# Fitting a helical minibinder to a nucleotidyltransferase domain

The target is a nucleotidyltransferase domain-containing protein from a Nitrospirota bacterium. The site is a hydrophobic patch built from strands and helices, bordered by loops that offer charged side chains and exposed backbone.

Target sequence: MMIEVFSLATIRERFGTGTPRRQFLYERLHAVVTRLYETGKVRHIYLFGSFSTEAPMPNDVDLFVVMAADFRTTGLPDELLAVFIHDTCRIRYNADVFWVTESIGAEHIADALTVFSRDRQFRTQPIVEVIP

Starting sequence of the 93-residue minibinder: NKRKKELEKMFDELFDDFEELREAMQDASSSSSVSSEDRYDLSREFLILYLNLMQASIELKEADDDDLDEIEEEYEEIKEEFKELWEKFEEMQ

The predicted pose of the binder on its target:
């Protein structure tokens, strides 16, 4: 599996233009990524799903996030915590964020990436690693 | 310490339930008329919940008494979502 690494600027150019829907979703992605980086504990952010494809009308942004092994949501400001609560993040950011810490191990992280590299018809779809 | 051991037992029992569902889903995929989309959705939801359970289990091993309330809340949420996933699987059969 090949995972390309794109900056937010490259993601905007490739996926966040062309339609108001994609522009809106890019703004949501940018906000989520900003909140994630404000924790200081991000190790990897993976973008997948219809937003990162040629789909004409993506519904949302799909992210799989790997946090540092010592990351805990305890004590986070509410604004940051919202990103880690699935339903809250979905409502506020139109984003499905699935996250783990490194403590689950590289093998399980790789297994998750394998699953996320398939769409609902089990066809291969791209995964992009996001950097600021 | 005694509460931590009880939680560990609860996690072990839930892991056993996850294995039971995984086996049932595998058996059904060989003889089911369920759409590829429904099979994908079930297996992805299973994986996500399984990863969440594994993460919480690791946190429990490293937990002190101050952490146990939060971990138990996470356990109960995962268990409830797992029950919903199993009900969804059963409705597809």

The binder lays its second helix across this site. At one end, its Glu37, Tyr40 and Asp41 meet the target loop from Arg118 to Phe122. In the middle, its Leu47 and Ile48 cover hydrophobic side chains, and farther along its Gln55 hydrogen-bonds to target Thr101 and Ser103.

Nothing here is measured: every structure and every effect on binding is computed. Each variant makes one or two swaps in the template, the best binder so far, and is compared with it.

## 1. Glu37Asp and Ser43Thr

Q: Does binding get worse or better with Glu37Asp and Ser43Thr?

A: Better, the model predicts. Binder Glu37 rests against target Arg120 and hydrogen-bonds to target Gln121, whereas the shorter aspartate forms a salt bridge with that arginine. Threonine adds a methyl group at position 43 and reaches target Val115, where serine has no lasting contact.

Binder Arg44 also trades its salt bridge with target Asp62 for a hydrogen bond to the target's Arg118 backbone, which binder Tyr40 releases. Either swap could account for the gain, and both enter the template.

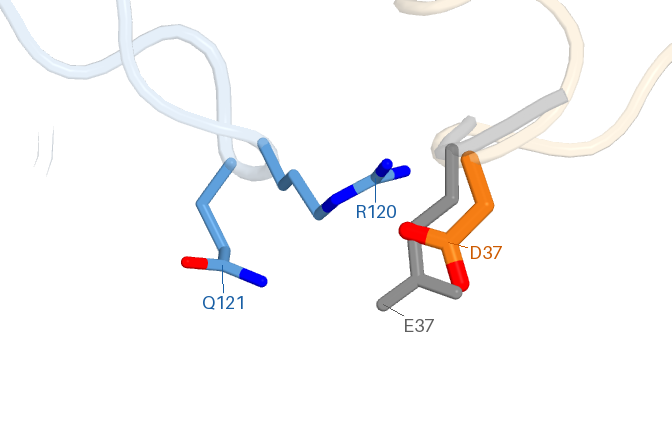
Glu37Asp beside target Arg120 and Gln121, with the old side chain in gray, the new one in orange and target residues in blue. In every panel, a dashed line is a polar contact in that particular model; only those that persist from model to model count as bonds in the text.

## 2. Thr43Phe and Ile58Met

Q: Are Thr43Phe and Ile58Met likely to be harmful to binding?

A: Yes, they are predicted to be very harmful. In the template, Thr43 touches target Val115, and Ile58 sits against target Ser103 and Ile104. The variant cannot be placed reliably, so its contacts are unknown. A phenyl ring may be too big for the threonine's space, but the methionine could share the blame.

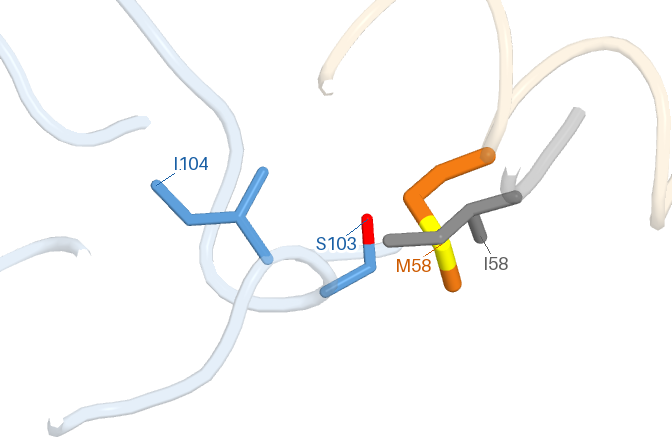
Ile58Met beside target Ser103 and Ile104.

## 3. Leu47Met and Leu51Val

Q: In which direction does binding move with Leu47Met and Leu51Val?

A: Steeply downward, by the computation. Binder Leu47 covers target Ala112, Val115 and Phe116, while binder Leu51 covers target Val100 and Ile104. The variant docks differently, with the methionine exchanging target Ala112 for Phe48 and the valine moving to target Phe98. Both replacements are hydrophobic, which suggests that shape matters here as well as greasiness.

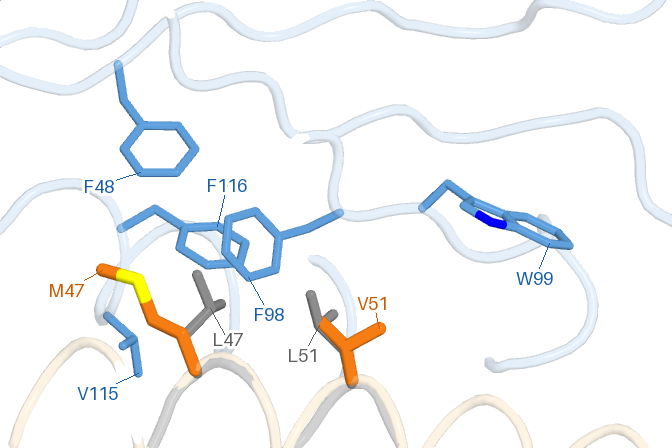
Leu47Met and Leu51Val, with the old binder laid onto the new pose, near target Phe48, Phe98, Val115 and Phe116.

## 4. Arg44Ile and Ile58Met

Q: Plainly, do Arg44Ile and Ile58Met help or harm binding?

A: They harm predicted binding badly. Binder Arg44 hydrogen-bonds to the backbone of target Phe116 and Arg118. Isoleucine lies against target Phe98 and Phe116, but its side chain cannot make such bonds. Meanwhile, binder Met58 only grazes target Ser103 and gives up target Ile104. Ile58Met has now appeared in two poor variants, though never alone.

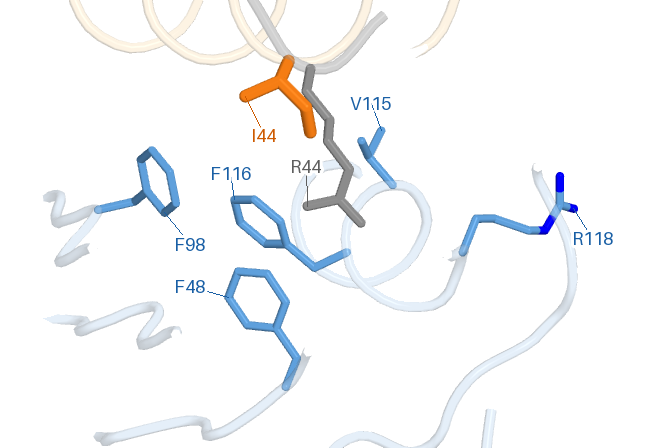
Arg44Ile among target Phe48, Phe98, Val115, Phe116 and Arg118.

## 5. Leu51Asn

Q: Does Leu51Asn sacrifice binding strength?

A: Yes, a great deal of modelled strength is lost. The leucine nestles against target Val100 and Ile104. Asparagine merely brushes target Trp99, Val100 and Thr101, and the binder settles in a different position. The two side chains are similar in size, so the likely problem is a polar amide on a hydrophobic surface.

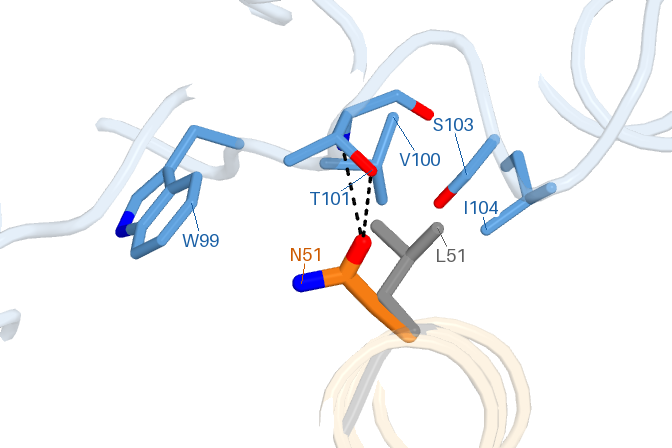
Leu51Asn, with the old binder laid onto the new pose, near target Trp99, Val100, Thr101 and Ile104.

## 6. Arg39Tyr and Ile48Phe

Q: Do Arg39Tyr and Ile48Phe disrupt association with the target?

A: Yes, severe disruption is predicted. Each position keeps its partner, target Phe122 for 39 and target Phe98 for 48. Elsewhere, binder Ser36 loses its hydrogen bond to the target's Arg120 backbone, and binder Arg44 loses contacts with target Phe116 and Arg118 while pairing with target Asp62. The new rings may nudge the helix out of its fit.

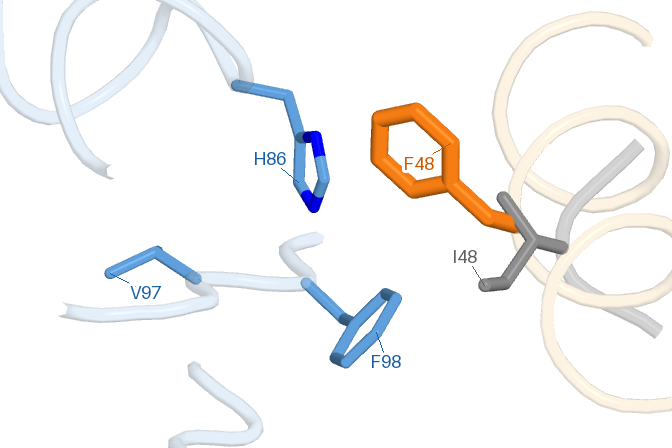
Ile48Phe near target His86, Val97 and Phe98.

## 7. Tyr40Leu and Leu51Asn

Q: Is binding better or worse with Tyr40Leu and Leu51Asn?

A: Far worse, according to the model, which finds no convincing docking. Binder Tyr40 normally spreads over target Asp119, Arg120 and Phe122, and binder Leu51 over target Val100 and Ile104. Leu51Asn is already very damaging alone, so this variant says little about leucine at 40.

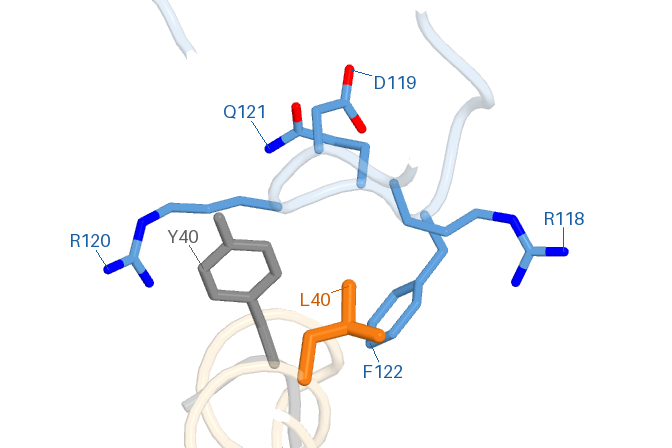
Tyr40Leu, with the variant laid onto the template's pose, beside the target loop from Arg118 to Phe122.

## 8. Arg39Leu

Q: Is Arg39Leu likely to hurt binding?

A: Yes, the expected harm is large. The arginine lies against target Phe122, while leucine finds no stable partner. Binder Ser36 and Arg44 lose hydrogen bonds to the same loop's backbone, and binder Thr43 leaves target Val115. Reaching the ring probably takes a longer side chain, and that contact may help steady its neighbours.

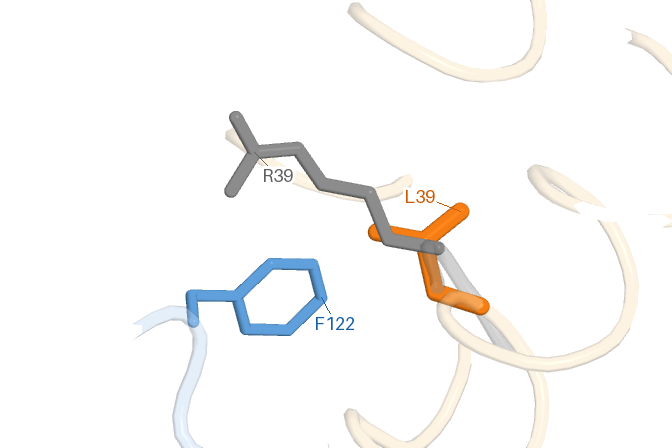
Arg39Leu beside target Phe122.

## 9. Met54Val and Gln55His

Q: Which way does binding go with Met54Val and Gln55His?

A: Downward: computed binding deteriorates. Valine keeps the methionine's contacts with target Ile104 and His108. Histidine leans on target Ile104, abandoning the glutamine's hydrogen bonds to the side chain and backbone of target Thr101. Those lost bonds look the likelier cause, although the swaps are not tested separately.

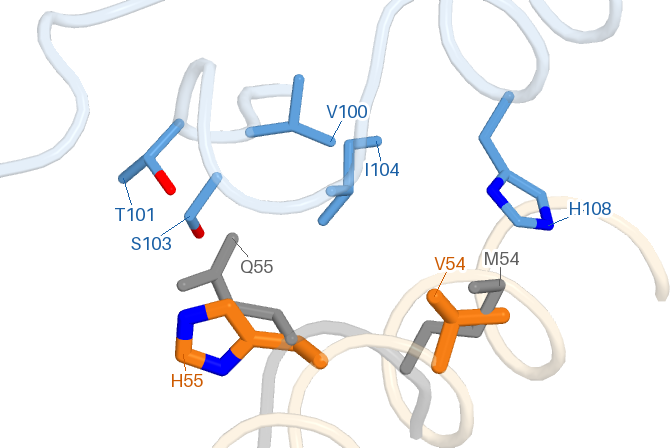
Met54Val and Gln55His near target Thr101, Ile104 and His108.

## 10. Asn52His

Q: Does Asn52His help the binder or harm it?

A: It greatly harms predicted binding. The asparagine has no consistent contact, and histidine adds a hydrogen bond to the backbone of target Trp99. Farther off, binder Arg44 switches from the target's Arg118 backbone to target Asp62. These contacts do not explain so large a loss.

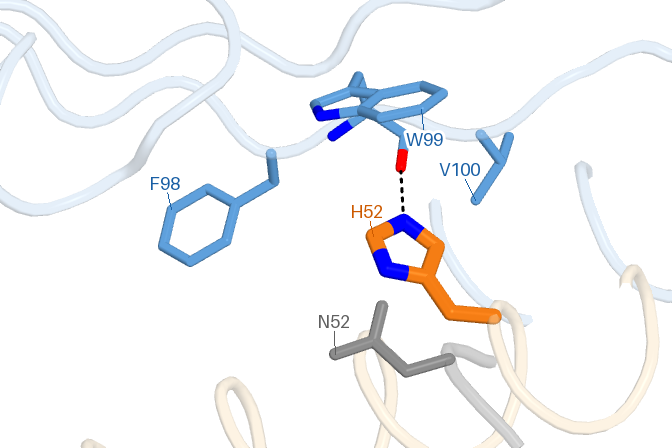
Asn52His beside target Phe98, Trp99 and Val100.

## 11. Tyr40Trp and Ile58Val

Q: Do Tyr40Trp and Ile58Val cost binding strength?

A: No, predicted strength improves. Tryptophan keeps the tyrosine's packing against target Asp119, Arg120 and Phe122, and adds hydrogen bonding to the backbone of target Arg118 and Asp119. Valine still covers target Ser103 and Ile104, and binder Leu51 now reaches target Ala112.

A broad ring with a hydrogen-bond donor seems to suit this loop, though the smaller valine may also help the helix settle. Binder Arg44 loses its bond to target Arg118 here too, so that bond appears dispensable. Both swaps join the template.

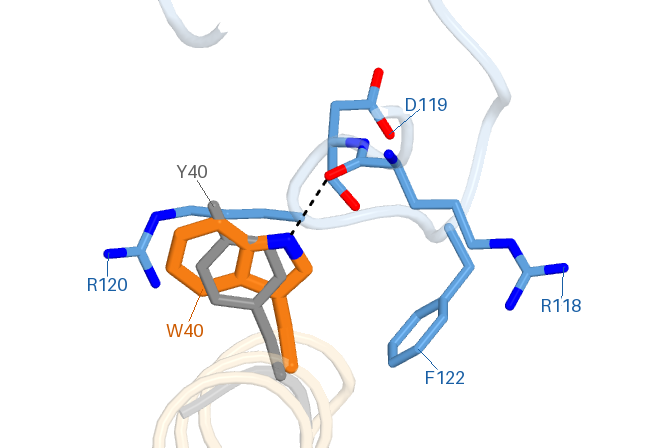
Tyr40Trp beside target Arg118, Asp119, Arg120 and Phe122.

## 12. Asp37Phe and Leu51Phe

Q: Is association disrupted by Asp37Phe and Leu51Phe?

A: Yes, heavily in the model, which yields no trustworthy complex. The first swap removes a salt bridge with target Arg120. The second puts a large ring where leucine fits against target Val100 and Ala112. Lost charge pairing, crowding or both could be responsible.

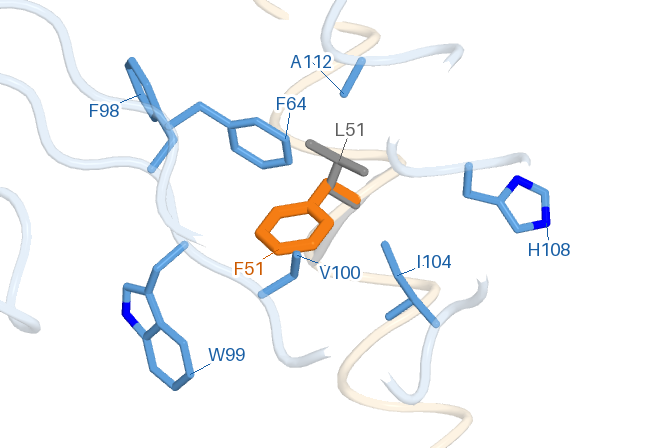
Leu51Phe, with the variant laid onto the template's pose, near target Phe64, Phe98, Val100, Ile104 and Ala112.

## 13. Asp41Tyr and Met54Ser

Q: Do Asp41Tyr and Met54Ser make binding worse or better?

A: Worse is the prediction. Binder Asp41 forms a salt bridge with target Arg120, and tyrosine offers no persistent contact in return. Serine hydrogen-bonds to target His108 but loses the methionine's packing on that residue and target Ile104. Binder Leu51 also slips off target Ala112. The new bond apparently cannot repay these losses.

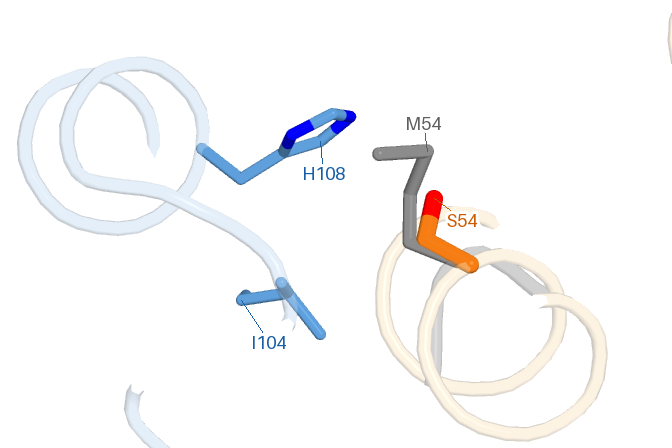
Met54Ser beside target Ile104 and His108.

## 14. Gln55Val

Q: Is Gln55Val likely to be harmful?

A: Yes, computed binding falls sharply, and the binder's placement becomes uncertain. The glutamine hydrogen-bonds to both the backbone and side chain of target Thr101 while touching target Ile104. Valine is shorter and has no polar group. As a lone swap, it points to the glutamine's amide as an anchor.

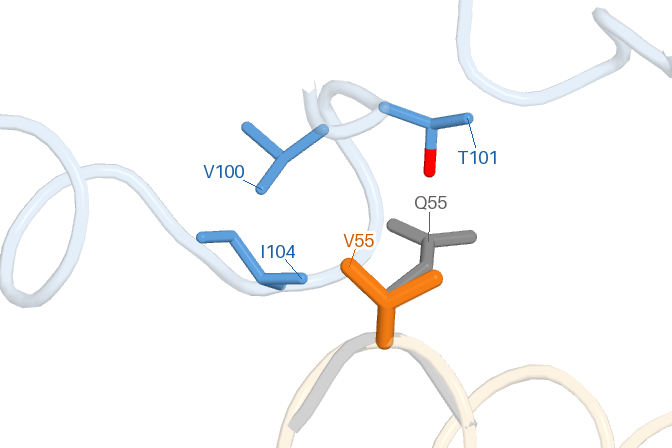
Gln55Val near target Val100, Thr101 and Ile104.

## 15. Asp41Glu and Gln55Tyr

Q: What direction does binding take with Asp41Glu and Gln55Tyr?

A: Far downward in the prediction, with no dependable arrangement to inspect. Glutamate keeps the charge that pairs binder Asp41 with target Arg120, but holds it farther out. Tyrosine replaces the amide bonded to target Thr101 with a bulky ring. Earlier results at 55 cast suspicion on the tyrosine without clearing the glutamate.

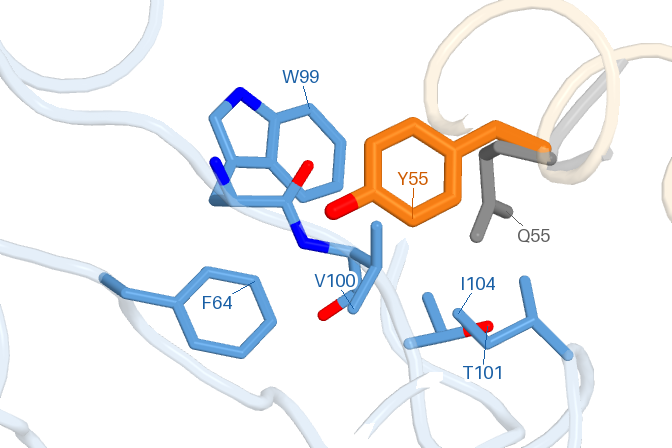
Gln55Tyr, with the variant laid onto the template's pose, near target Phe64, Trp99, Val100, Thr101 and Ile104.

## 16. Arg39Tyr and Asp41Gln

Q: Put simply, do Arg39Tyr and Asp41Gln help or harm?

A: They do serious harm to modelled binding. Tyrosine preserves the contact with target Phe122, but neutral glutamine only skims target Arg120, where aspartate makes a salt bridge. Binder Leu51 and Val58 lose some packing too. As in variant 6, Arg39Tyr comes with the loss of binder Ser36's hydrogen bond, so the missing charge may be only part of the cause.

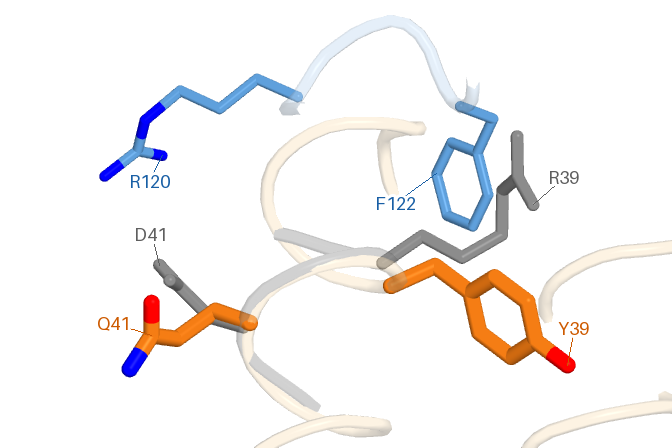
Arg39Tyr and Asp41Gln beside target Arg120 and Phe122.

## 17. Arg39Val and Gln55His

Q: Is binding strength sacrificed with Arg39Val and Gln55His?

A: Yes, the predicted loss is large, and no clear binding mode emerges. The swaps replace the arginine lying on target Phe122 and the glutamine bonded to target Thr101. Both positions have proved sensitive alone, and changing them together plausibly loosens both ends of the interface.

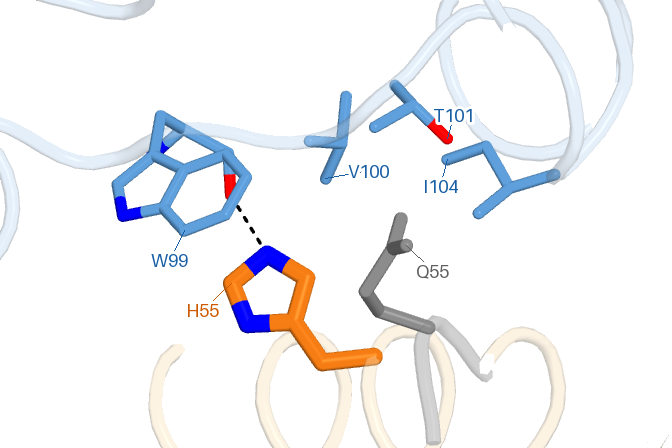
Gln55His near target Trp99, Val100, Thr101 and Ile104.

## 18. Glu62Arg

Q: Does Glu62Arg disrupt the binder's association with the target?

A: No, association is predicted to improve. The glutamate forms a salt bridge with target Arg72, so charge alone would argue against this swap. Yet the new arginine hydrogen-bonds to the backbone of target Ala69 and Phe71 and lies along target Arg72. Binder Leu51 also gains target Phe116, while binder Gln55 shifts its packing from target Ile104 to Trp99.

Backbone carbonyls are good partners for arginine, and these bonds, with the added packing, probably outweigh the repulsion between like charges. The swap enters the template.

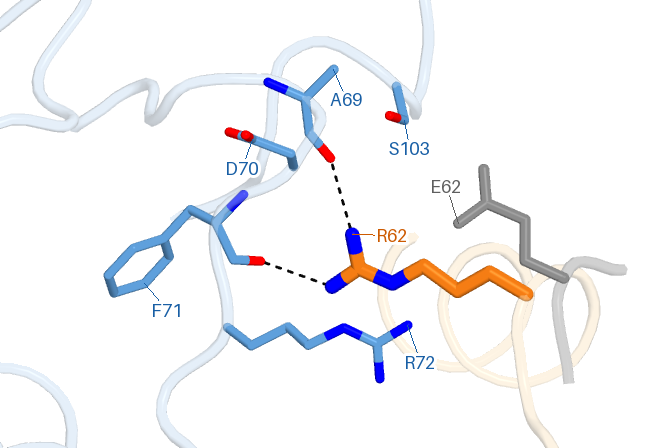
Glu62Arg near target Ala69, Asp70, Phe71 and Arg72.

## 19. Ser29His and Asp67Glu

Q: Does binding get worse or better with Ser29His and Asp67Glu?

A: Most likely neither, as predicted binding is about the same. Position 29, in the binder's first helix, has no regular contact with either side chain. At 67, in its third helix, both acids form a salt bridge with target Arg72. The template stays as it is.

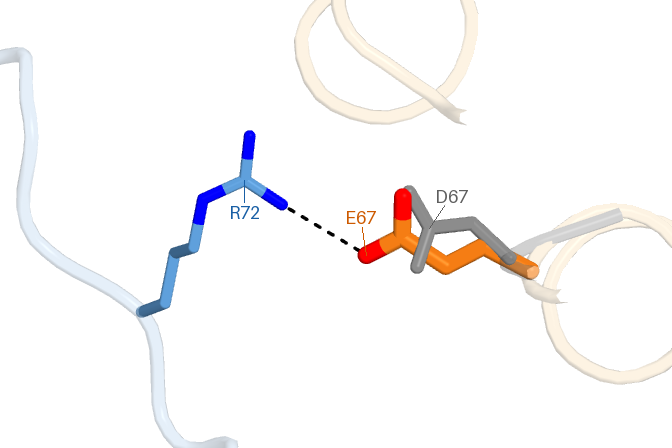
Asp67Glu beside target Arg72.

## The resulting design

The best design is variant 18, which carries Glu37Asp, Tyr40Trp, Ser43Thr, Ile58Val and Glu62Arg. Its predicted binding is far better than the starting design's, and its interface is modelled with confidence.

Final sequence: NKRKKELEKMFDELFDDFEELREAMQDASSSSSVSSDDRWDLTREFLILYLNLMQASVELKRADDDDLDEIEEEYEEIKEEFKELWEKFEEMQ

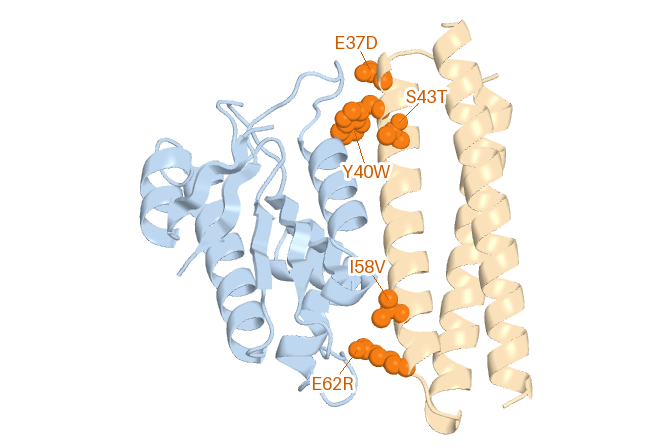
The whole final complex, with the target in pale blue, the binder in pale orange and the side chains that differ from the start as orange spheres.

## What this target wants from a binder

The predictions favor a helix with a hydrophobic middle and polar anchors on either side. At the target's Arg118 to Phe122 loop, they favor binder aspartates at 37 and 41 to pair with target Arg120, arginine at 39 to reach target Phe122, and tryptophan at 40 to combine packing with backbone hydrogen bonds. Nearby, the best design has Thr43 against target Val115 and Arg44 paired with target Asp62.

In the middle, the favored binder residues are Leu47, Ile48, Leu51, Met54 and Val58, all nonpolar and none aromatic. Toward the far end, the predictions favor glutamine at 55 for target Thr101 and arginine at 62 for the backbone of target Ala69 and Phe71. Either acid serves at 67.

The clearest things to avoid, from single swaps, are leucine at 39, asparagine at 51, histidine at 52 and valine at 55. Paired swaps also argue, less directly, against removing the acids at 37 and 41 or adding aromatic rings at 39, 43, 48, 51 or 55.